Researcher: The surface this antibody Fv covers is a patch of strands and adjoining loops on translation initiation factor IF-1 from Thermus thermophilus.

The target sequence is: MAKEKDTIRTEGVVTEALPNATFRVKLDSGPEILAYISGKMRMHYIRILPGDRVVVEITPYDPTRGRIVYRK

The starting design is: VH: EVQLVESGGGLVQPGGSLRLSCAASGFELSNYLLNWVRQAPGKGLEWVGQIFPEAFGGTTHYAESVKGRFTISRDDSKNSLYLQMNSLKTEDTAVYYCARREDAFDPRFNYWGQGTTVTVSS VL: DIVMTQTPLSLSVTPGQPASISCKSSQSVLWFDFFTYLNWVLQKPGQSPQRLIYEASHRFSGVPDRFSGSGSGTDFTLKISRVEAEDVGVYYCMQEFDPSTFGQGTKLEIK

Predicted structure:
């Protein structure tokens, strides 16, 4: 029912690029999560590198995985 | 070595209360998403609830069948997870397991406890 | 709640023969078209459950390669290429998307 409304946006720094356009992101809150790059960013050929500051969406039921939606 | 050990099960009358414990060793419990899962005699597995890592506010979620009656909590000083069960019903009779969710970056290991038995009967 | 439906609920297999278990979810367990929150779990007789497969198709450490998982979205399959006596037990599919539910289980026996 409002599951997409339950997503949390937060910020972090990319610490490692991983296979299949996934990344290790250290959140400002401390933990590292596994994130993939959003389809919108892929369509615009946005490149994500270690050290980049990003905004990620995290699901309401699995905080260990997220989607990168913006590169600062 | 990573271990999870449940305790606190027993016999209780309907309407009663019981608190289960899950002691963790080999990892910092507050850094992981943890689950309670139960299995009634002769039945399948049923998810009971979960607690988020502390960095995500320690948010809890519950199955509809237990919501309002069960509370999951954590005591970091004892590296322990708890399940407070109130207003118990006969259908809550089960073996209760605690389990750690797989780590997204190191999913190689399966961490379930051995279970503790709760019997709710007159 | 996402309902997970397994078929068959019981299997009796001659040793060395393949086995296949289907799991269907009432809604997609694919997060943002990327992460698949589908696991397979085995409970051997008298033991605690153990995880076999994560993200629909990846084996946990120590799981023999005769076990394979496949599927996407709502339709998932666990296959055992050659069943061995140690594979006896109850197999559950489990979603961890919202927030978590198990299938009914499939009991595998050797005949």
């Amino acid at each position: 029912m409002a599951k997409e409304k339950d997503t949390i946006r937060t910020e972090g720094v990319v610490t490692e690029a991983l296979p299949n356009a996934t990344f290790r992101v250290k959140l400002d809150s401390g933990p590292e999560i596994l994130a993939y790059i959003s389809g919108k960013m892929r369509m615009h050929y946005i490149r994500i590198l270690p050290g980049d500051r990003v905004v990620v969406e995290i699901t309401p039921y699995d905080p260990t995985r997220g989607r990168i939606v913006y590169r600062k | 070595e990573v271990q999870l050990v449940e305790s606190g099960g027993g016999l209780v009358q309907p309407g009663g209360s019981l608190r289960l414990s899950c002691a963790a060793s080999g990892f910092e419990l507050s850094n992981y998403l943890l689950n309670w899962v139960r299995q009634a005699p002769g039945k399948g597995l049923e998810w009971v609830g979960q607690i988020f890592p502390e960095a995500f506010g320690g948010t809890t979620h519950y199955a509809e069948s237990v919501k309002g009656r069960f509370t999951i909590s954590r005591d970091d000083s004892k590296n322990s997870l708890y399940l407070q069960m109130n207003s118990l019903k006969t259908e809550d009779t089960a073996v209760y397991y605690c389990a750690r969710r797989e780590d997204a970056f190191d999913p190689r290991f399966n961490y379930w406890g051995q279970g503790t038995t709760v019997t709710v009967s007159s | 709640d996402i309902v997970m439906t397994q078929t068959p609920l019981s299997l009796s297999v001659t040793p060395g023969q393949p086995a296949s278990i289907s799991c269907k979810s009432s809604q997609s367990v694919l997060w943002f078209d990327f992460f698949t929150y589908l696991n397979w779990v085995l409970q051997k007789p008298g033991q605690s459950p153990q995880r076999l497969i994560y993200e629909a198709s990846h084996r946990f450490s120590g799981v023999p390669d005769r076990f394979s998982g496949s599927g996407s979205g709502t339709d998932f399959t666990l296959k055992i290429s050659r069943v061995e006596a140690e594979d006896v037990g109850v197999y559950y599919c489990m979603q961890e998307f919202d927030p978590s539910t198990f299938g009914q289980g499939t009991k595998l026996e050797i005949k």

Numbering runs sequentially along each chain, without an antibody scheme. How do the two meet?

Modeller: The heavy chain lies across target Pro31 to Leu34, the light chain reaches target Thr7 and Tyr36, and both meet the stretch from target Tyr61 to Arg65. All structures and outcomes here are computed, not measured, and may be mistaken. Each mutant is compared with the parent, the best design so far.

Researcher: Heavy-chain Ala55 touches target Pro31, and heavy-chain Phe105 rests against target Leu18, Arg24, Glu32, Ile33 and Leu34. What does Ala55Phe/Phe105Leu do?

Modeller: It is predicted to be neutral. The new phenylalanine adds target Gly30, while the leucine keeps everything but target Leu18. The smaller hydrophobic side chain seems to cover enough of the patch.

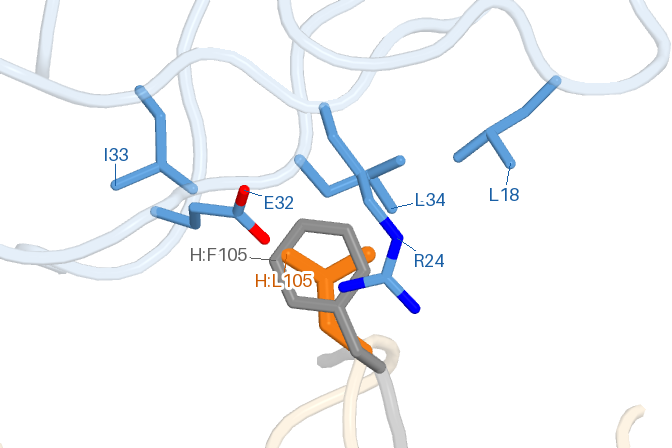
Heavy-chain Phe105Leu, old side chain in gray and new in orange, with target Leu18, Arg24, Glu32, Ile33 and Leu34 in blue. Each close-up shows one of several predicted models, with close polar atoms joined by dashes; the description keeps to bonds found in a majority of the models.

Researcher: And heavy-chain Phe105Leu alone, on that same patch?

Modeller: Again the prediction is neutral. Leucine holds target Arg24, Ile33 and Leu34, suggesting that this CDR-H3 position can do without an aromatic ring.

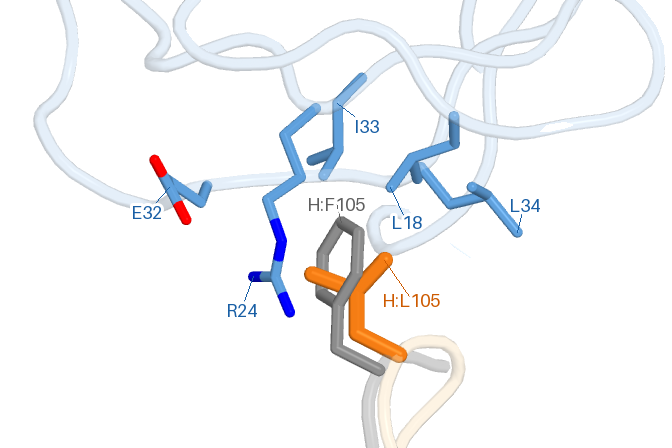
Heavy-chain Phe105Leu beside target Leu18, Arg24, Ile33 and Leu34.

Researcher: Light-chain Asp98 forms a salt bridge with target Lys3 and touches target Tyr61. What about light-chain Asp98Lys with heavy-chain Phe105Glu?

Modeller: The pair is predicted to be deleterious. The glutamate makes no lasting contact, and the lysine keeps target Tyr61 but sits near the like charge of target Lys5. Lost hydrophobic cover and repulsion could both contribute.

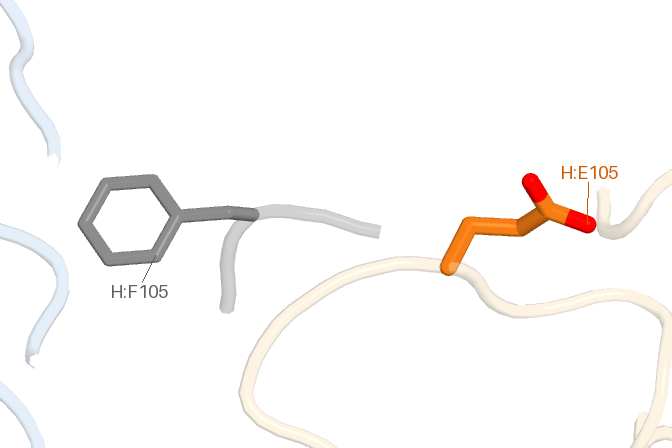
Heavy-chain Phe105Glu, with the old binder laid onto the new pose.

Researcher: Suppose heavy-chain Phe105Glu comes with light-chain Trp31Gln, replacing a CDR-L1 ring that lies against target Thr7 and Thr59.

Modeller: That is predicted to be strongly deleterious. No reliable arrangement of the complex emerges, so the new contacts are unknown. Removing two aromatic side chains may cost too much buried surface.

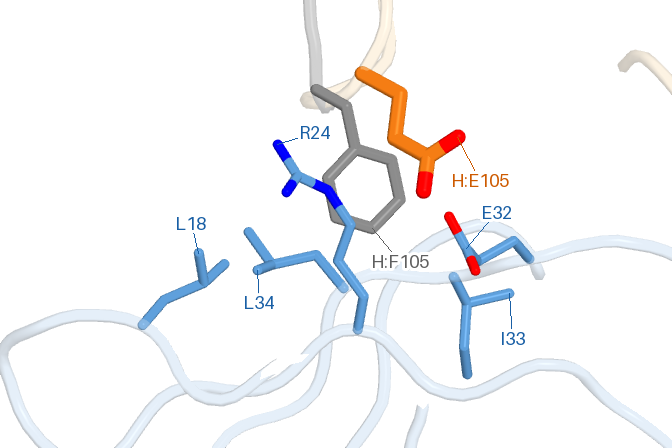
Heavy-chain Phe105Glu with target Leu18, Arg24, Ile33 and Leu34.

Researcher: Light-chain Tyr37 hydrogen-bonds to target Asp62 and leans on both it and target Arg65. How does Tyr37Asn fare?

Modeller: A deleterious effect is predicted. Asparagine has no stable contact with the target, probably because it is too short to supply either the hydrogen bond or the ring's packing.

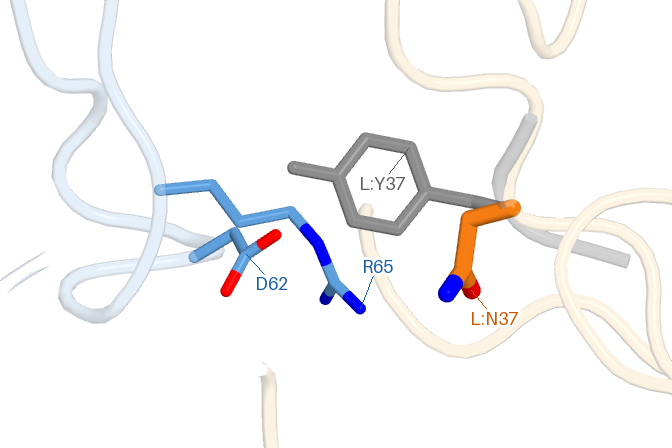
Light-chain Tyr37Asn with target Asp62 and Arg65.

Researcher: Light-chain Pro99, like its neighbour Asp98, touches target Tyr61. What if light-chain Asp98Lys/Pro99Leu accompanies heavy-chain Phe105Glu?

Modeller: This mutant is predicted to be deleterious. Both new light-chain residues touch target Tyr61, and the lysine forms a salt bridge with target Asp6, but the glutamate only grazes target Arg24. Leaving the hydrophobic patch uncovered is a plausible cause, though it is not isolated.

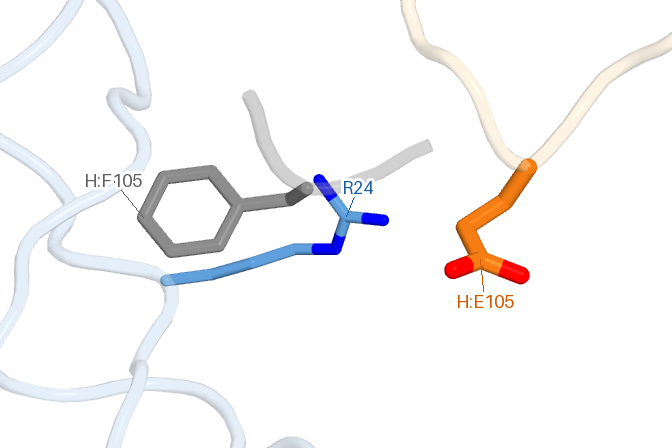
Heavy-chain Phe105Glu near target Arg24, with the old binder laid onto the new pose.

Researcher: Heavy-chain Pro53 just brushes target Pro63. What about heavy-chain Pro53Tyr/Phe105Tyr, which also adds a hydroxyl to the ring over the target's strands?

Modeller: Together they are predicted to be deleterious. Heavy-chain Tyr53 meets target Pro31 and Pro63, and heavy-chain Tyr105 hydrogen-bonds to the backbone of target Leu34, Thr64 and Arg65. However, heavy-chain Ala55 and Phe56 lose target Pro31. Replacing the proline may reshape CDR-H2, but either mutation could be responsible.

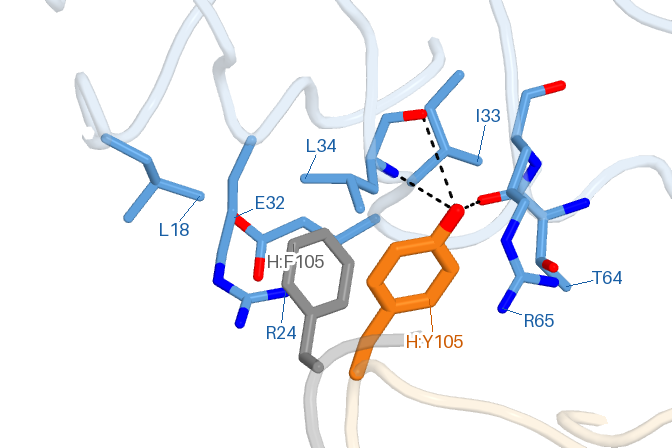
Heavy-chain Phe105Tyr with target Arg24, Ile33, Leu34, Thr64 and Arg65.

Researcher: Heavy-chain Leu33 skims target Tyr61 and Pro63, while heavy-chain Ala104 sits against target Leu34 and Arg65. What comes of Leu33Phe/Ala104Gly?

Modeller: The prediction is strongly deleterious. The binder's placement is too uncertain for contacts to explain why.

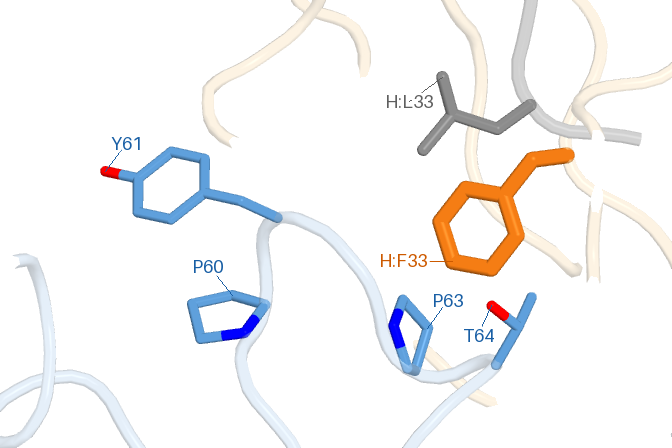
Heavy-chain Leu33Phe with target Pro60, Tyr61, Pro63 and Thr64.

Researcher: And heavy-chain Ala104Gly alone, removing the methyl group beside target Leu34 and Arg65?

Modeller: It is predicted to be deleterious. Glycine keeps no firm contact, and the binder shifts on the target. The methyl group probably fills a small space, and glycine may also loosen CDR-H3.

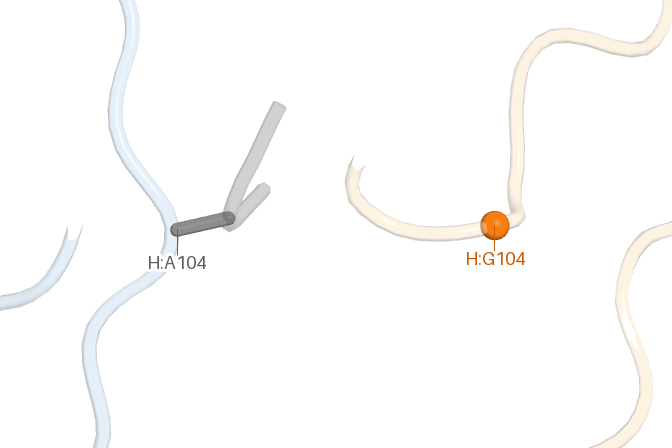
Heavy-chain Ala104Gly, with the old binder laid onto the new pose.

Researcher: Light-chain Phe32 touches target Thr7, Tyr36 and Arg67, with a backbone hydrogen bond to that tyrosine. What does Phe32Trp do?

Modeller: The larger ring is predicted to be deleterious. It keeps the backbone bond, hydrogen-bonds to target Glu4 and spreads over target Glu57 to Thr59, while heavy-chain Ala55 and His61 lose contacts. These changes don't clearly explain the result, but a wider footprint evidently need not improve predicted binding.

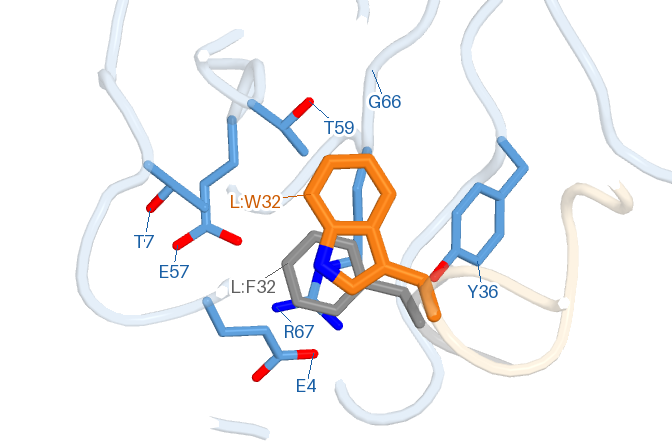
Light-chain Phe32Trp with target Glu4, Thr7, Tyr36, Glu57, Thr59 and Arg67.

Researcher: Light-chain Trp31 meets target Thr7 and Thr59, light-chain Phe34 meets target Thr22 and Tyr36, and light-chain Phe35 meets target Tyr36 and Arg65. What about Trp31Ser/Phe34Leu/Phe35Lys?

Modeller: A strongly deleterious effect is predicted, with no dependable model of the complex. CDR-L1 loses much of its aromatic surface, and the lysine might repel target Arg65, but these effects cannot be separated.

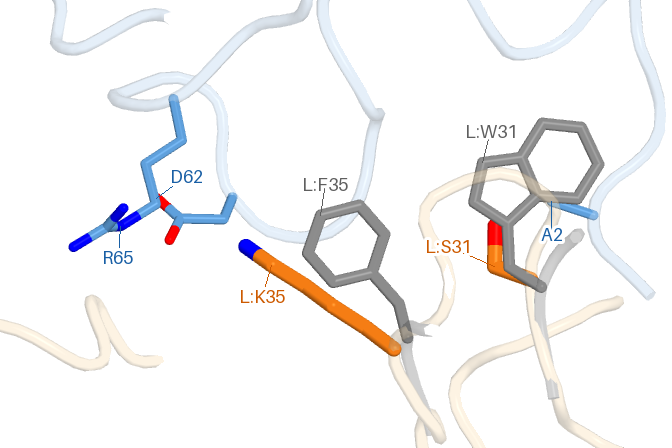
Light-chain Phe35Lys and Trp31Ser with target Ala2, Asp62 and Arg65, the old binder laid onto the new pose.

Researcher: Light-chain Phe97, in CDR-L3, hardly reaches target Tyr61. How does Phe97Lys fare?

Modeller: It is predicted to be beneficial, and this mutant becomes the parent. The lysine is just as peripheral, but heavy-chain Gln50 gains a hydrogen bond to the backbone of target Tyr61. The effect may be indirect, since the lysine's own contacts don't explain it.

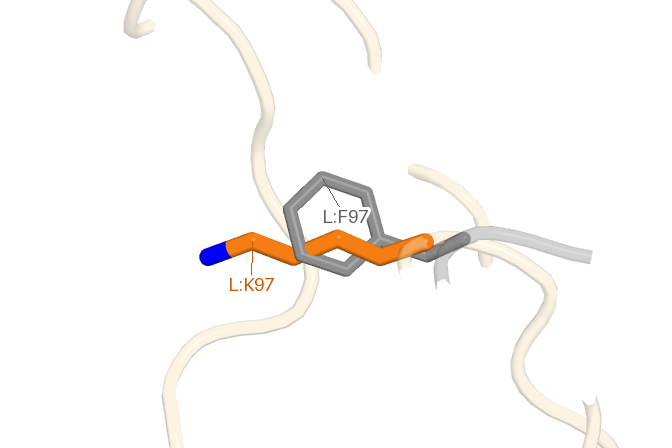
Close-up of light-chain Phe97Lys.

Researcher: On that parent, what about heavy-chain Ala55Lys, where the alanine touches target Pro31?

Modeller: The mutation is predicted to be neutral and is not kept. Lysine also touches target Pro31, as phenylalanine does, so this position appears to have room for different side chains.

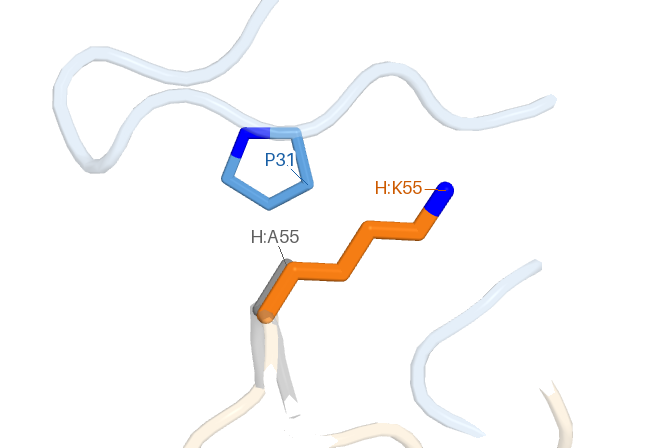
Heavy-chain Ala55Lys beside target Pro31.

Researcher: Heavy-chain Ala104 now rests on target Arg65, and light-chain Asp98 only brushes target Tyr61. What if heavy-chain Ala104Gly joins light-chain Asp98Lys?

Modeller: That combination is predicted to be strongly deleterious. Both new residues make only glancing contact, heavy-chain Gln50 loses its hydrogen bond, and heavy-chain Phe56 leaves target Ile33. The glycine is the likelier cause, given its effect alone, though the lysine may add to it.

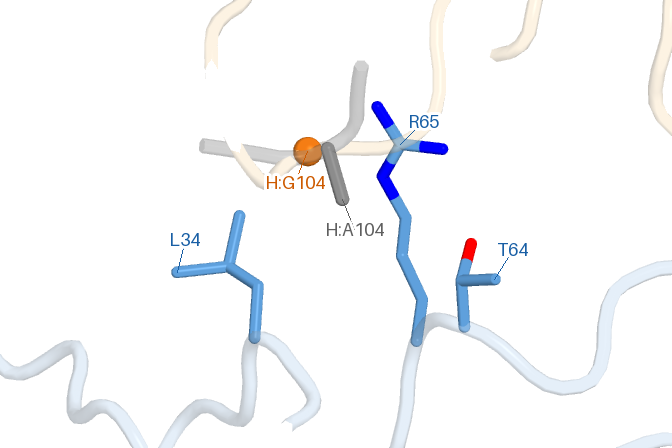
Heavy-chain Ala104Gly with target Leu34, Thr64 and Arg65.

Researcher: Heavy-chain Leu33 skims target Tyr61 to Pro63, light-chain Trp31 touches target Thr7, Thr59 and Pro60, and light-chain Pro99 touches target Tyr61. What about heavy-chain Leu33Phe with light-chain Trp31Gln/Pro99Leu?

Modeller: The set is predicted to be beneficial, and all three enter the parent. The phenylalanine lies against target Asp62 and Thr64, the glutamine keeps target Thr59, and the leucine has no persistent contact. Light-chain Asp33 also gains a salt bridge with target Arg67. A closer fit to the target loop may help, but no single mutation can be credited. Each also appears in a deleterious mutant, so context seems to matter.

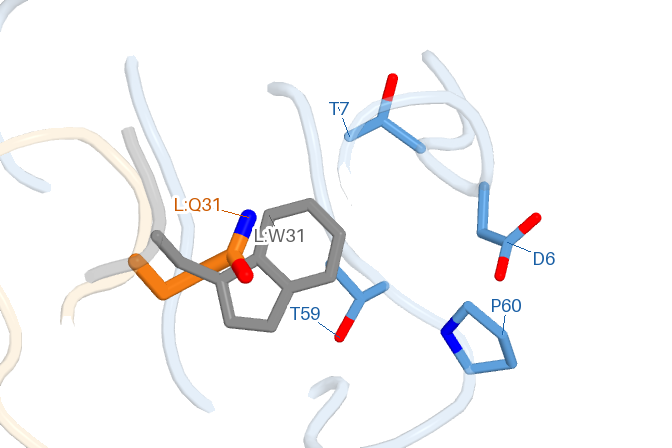
Light-chain Trp31Gln with target Asp6, Thr7, Thr59 and Pro60.

Researcher: Here heavy-chain Phe56 covers target Pro31, Ile33, Pro63 and Thr64, and light-chain Asp98 forms a salt bridge with target Lys3. What does heavy-chain Phe56Trp with light-chain Asp98Lys do?

Modeller: It is predicted to be slightly beneficial, and both mutations are carried forward. Tryptophan keeps those contacts and adds target Leu27, while the lysine trades the salt bridge for contact with target Tyr61. The larger ring may fill this mostly hydrophobic patch better, although its share is not isolated.

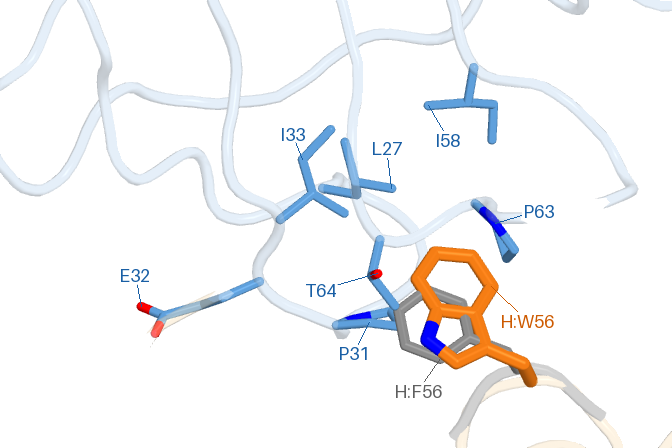
Heavy-chain Phe56Trp with target Leu27, Pro31, Ile33, Pro63 and Thr64.

Researcher: Light-chain Phe32 now spans target Thr7, Glu57 to Thr59, Gly66 and Arg67, and light-chain Phe34 still touches target Thr22 and Tyr36. What about Phe32Glu/Phe34Ala?

Modeller: This pair is predicted to be strongly deleterious. The glutamate forms a salt bridge with target Arg67 and both new residues touch target Tyr36, but the rings' other contacts disappear. One charge pair probably cannot replace that much packing.

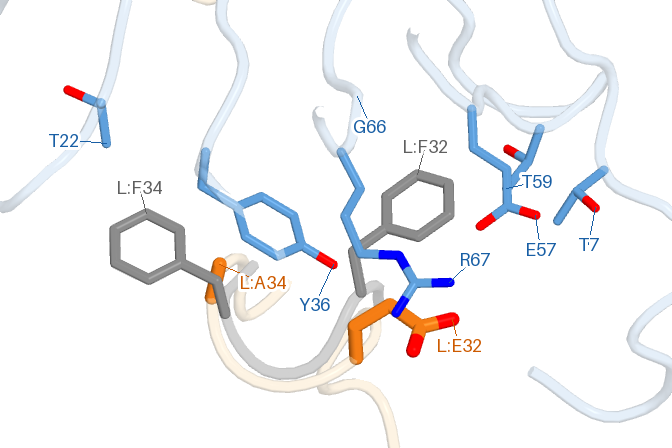
Light-chain Phe32Glu/Phe34Ala with target Thr7, Thr22, Tyr36, Glu57, Thr59 and Arg67.

Researcher: Heavy-chain Ala55 now grazes target Pro31, and light-chain Lys98 touches target Tyr61. How does heavy-chain Ala55Met fare with light-chain Phe34Val/Lys98Tyr, which also replaces the ring beside target Thr22 and Tyr36?

Modeller: The prediction is deleterious. Methionine meets target Pro31 and tyrosine adds target Met1 and Ala2, but valine loses target Thr22. Contacts with a probably mobile chain end may not repay the lost ring, though any of the three mutations could contribute.

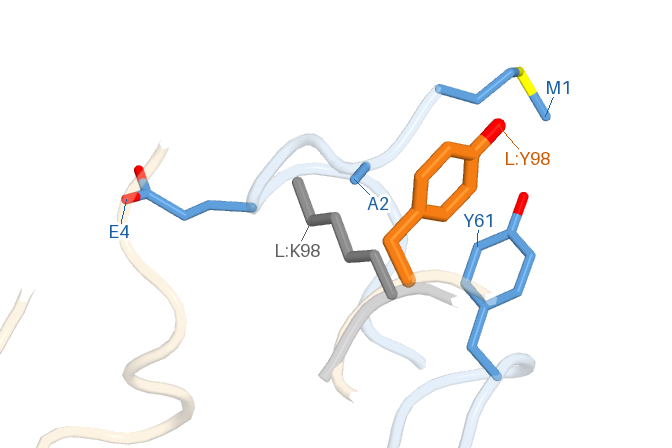
Light-chain Lys98Tyr with target Met1, Ala2, Glu4 and Tyr61.

Researcher: Which design is best overall?

Modeller: The current parent, carrying heavy-chain Leu33Phe/Phe56Trp and light-chain Trp31Gln/Phe97Lys/Asp98Lys/Pro99Leu. Relative to the start, these mutations together are predicted to be strongly beneficial, and the interface is modelled with confidence.

Its sequence is: VH: EVQLVESGGGLVQPGGSLRLSCAASGFELSNYFLNWVRQAPGKGLEWVGQIFPEAWGGTTHYAESVKGRFTISRDDSKNSLYLQMNSLKTEDTAVYYCARREDAFDPRFNYWGQGTTVTVSS VL: DIVMTQTPLSLSVTPGQPASISCKSSQSVLQFDFFTYLNWVLQKPGQSPQRLIYEASHRFSGVPDRFSGSGSGTDFTLKISRVEAEDVGVYYCMQEKKLSTFGQGTKLEIK

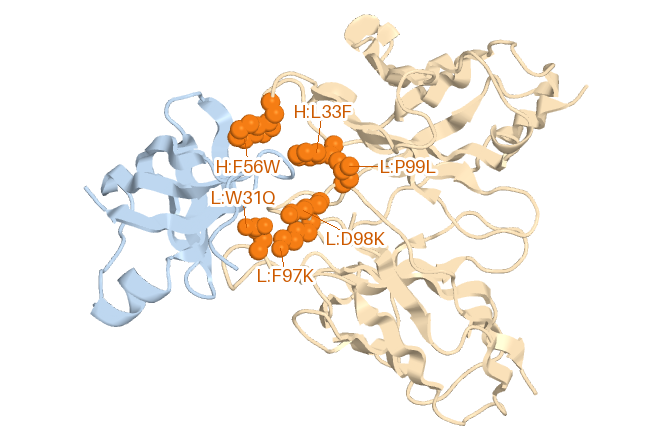
The whole final complex, target in pale blue and binder in pale orange, with side chains that differ from the start as orange spheres.

Researcher: So what does this target want from a binder?

Modeller: The predictions favor broad hydrophobic cover with a few well-placed polar contacts. On the heavy chain, that means phenylalanine or leucine at 105 over target Arg24, Ile33 and Leu34, alanine at 104 against target Arg65, and aromatic rings at 33, 52 and 56 around target Pro63. On the light chain, they favor phenylalanines at 32, 34 and 35 around target Tyr36 and Arg65 to Arg67, and tyrosine at 37 to hydrogen-bond with target Asp62. Lysine is preferred to phenylalanine at light-chain 97, on the rim. The best design also pairs heavy-chain Arg101 with target Asp62 and light-chain Asp33 with target Arg67, though no mutant tests either position.

The predictions argue against glycine at heavy-chain 104, asparagine at light-chain 37 and tryptophan at light-chain 32. On the evidence of combined mutations only, they also disfavor glutamate at heavy-chain 105 and exchanging the CDR-L1 phenylalanines for smaller or charged side chains.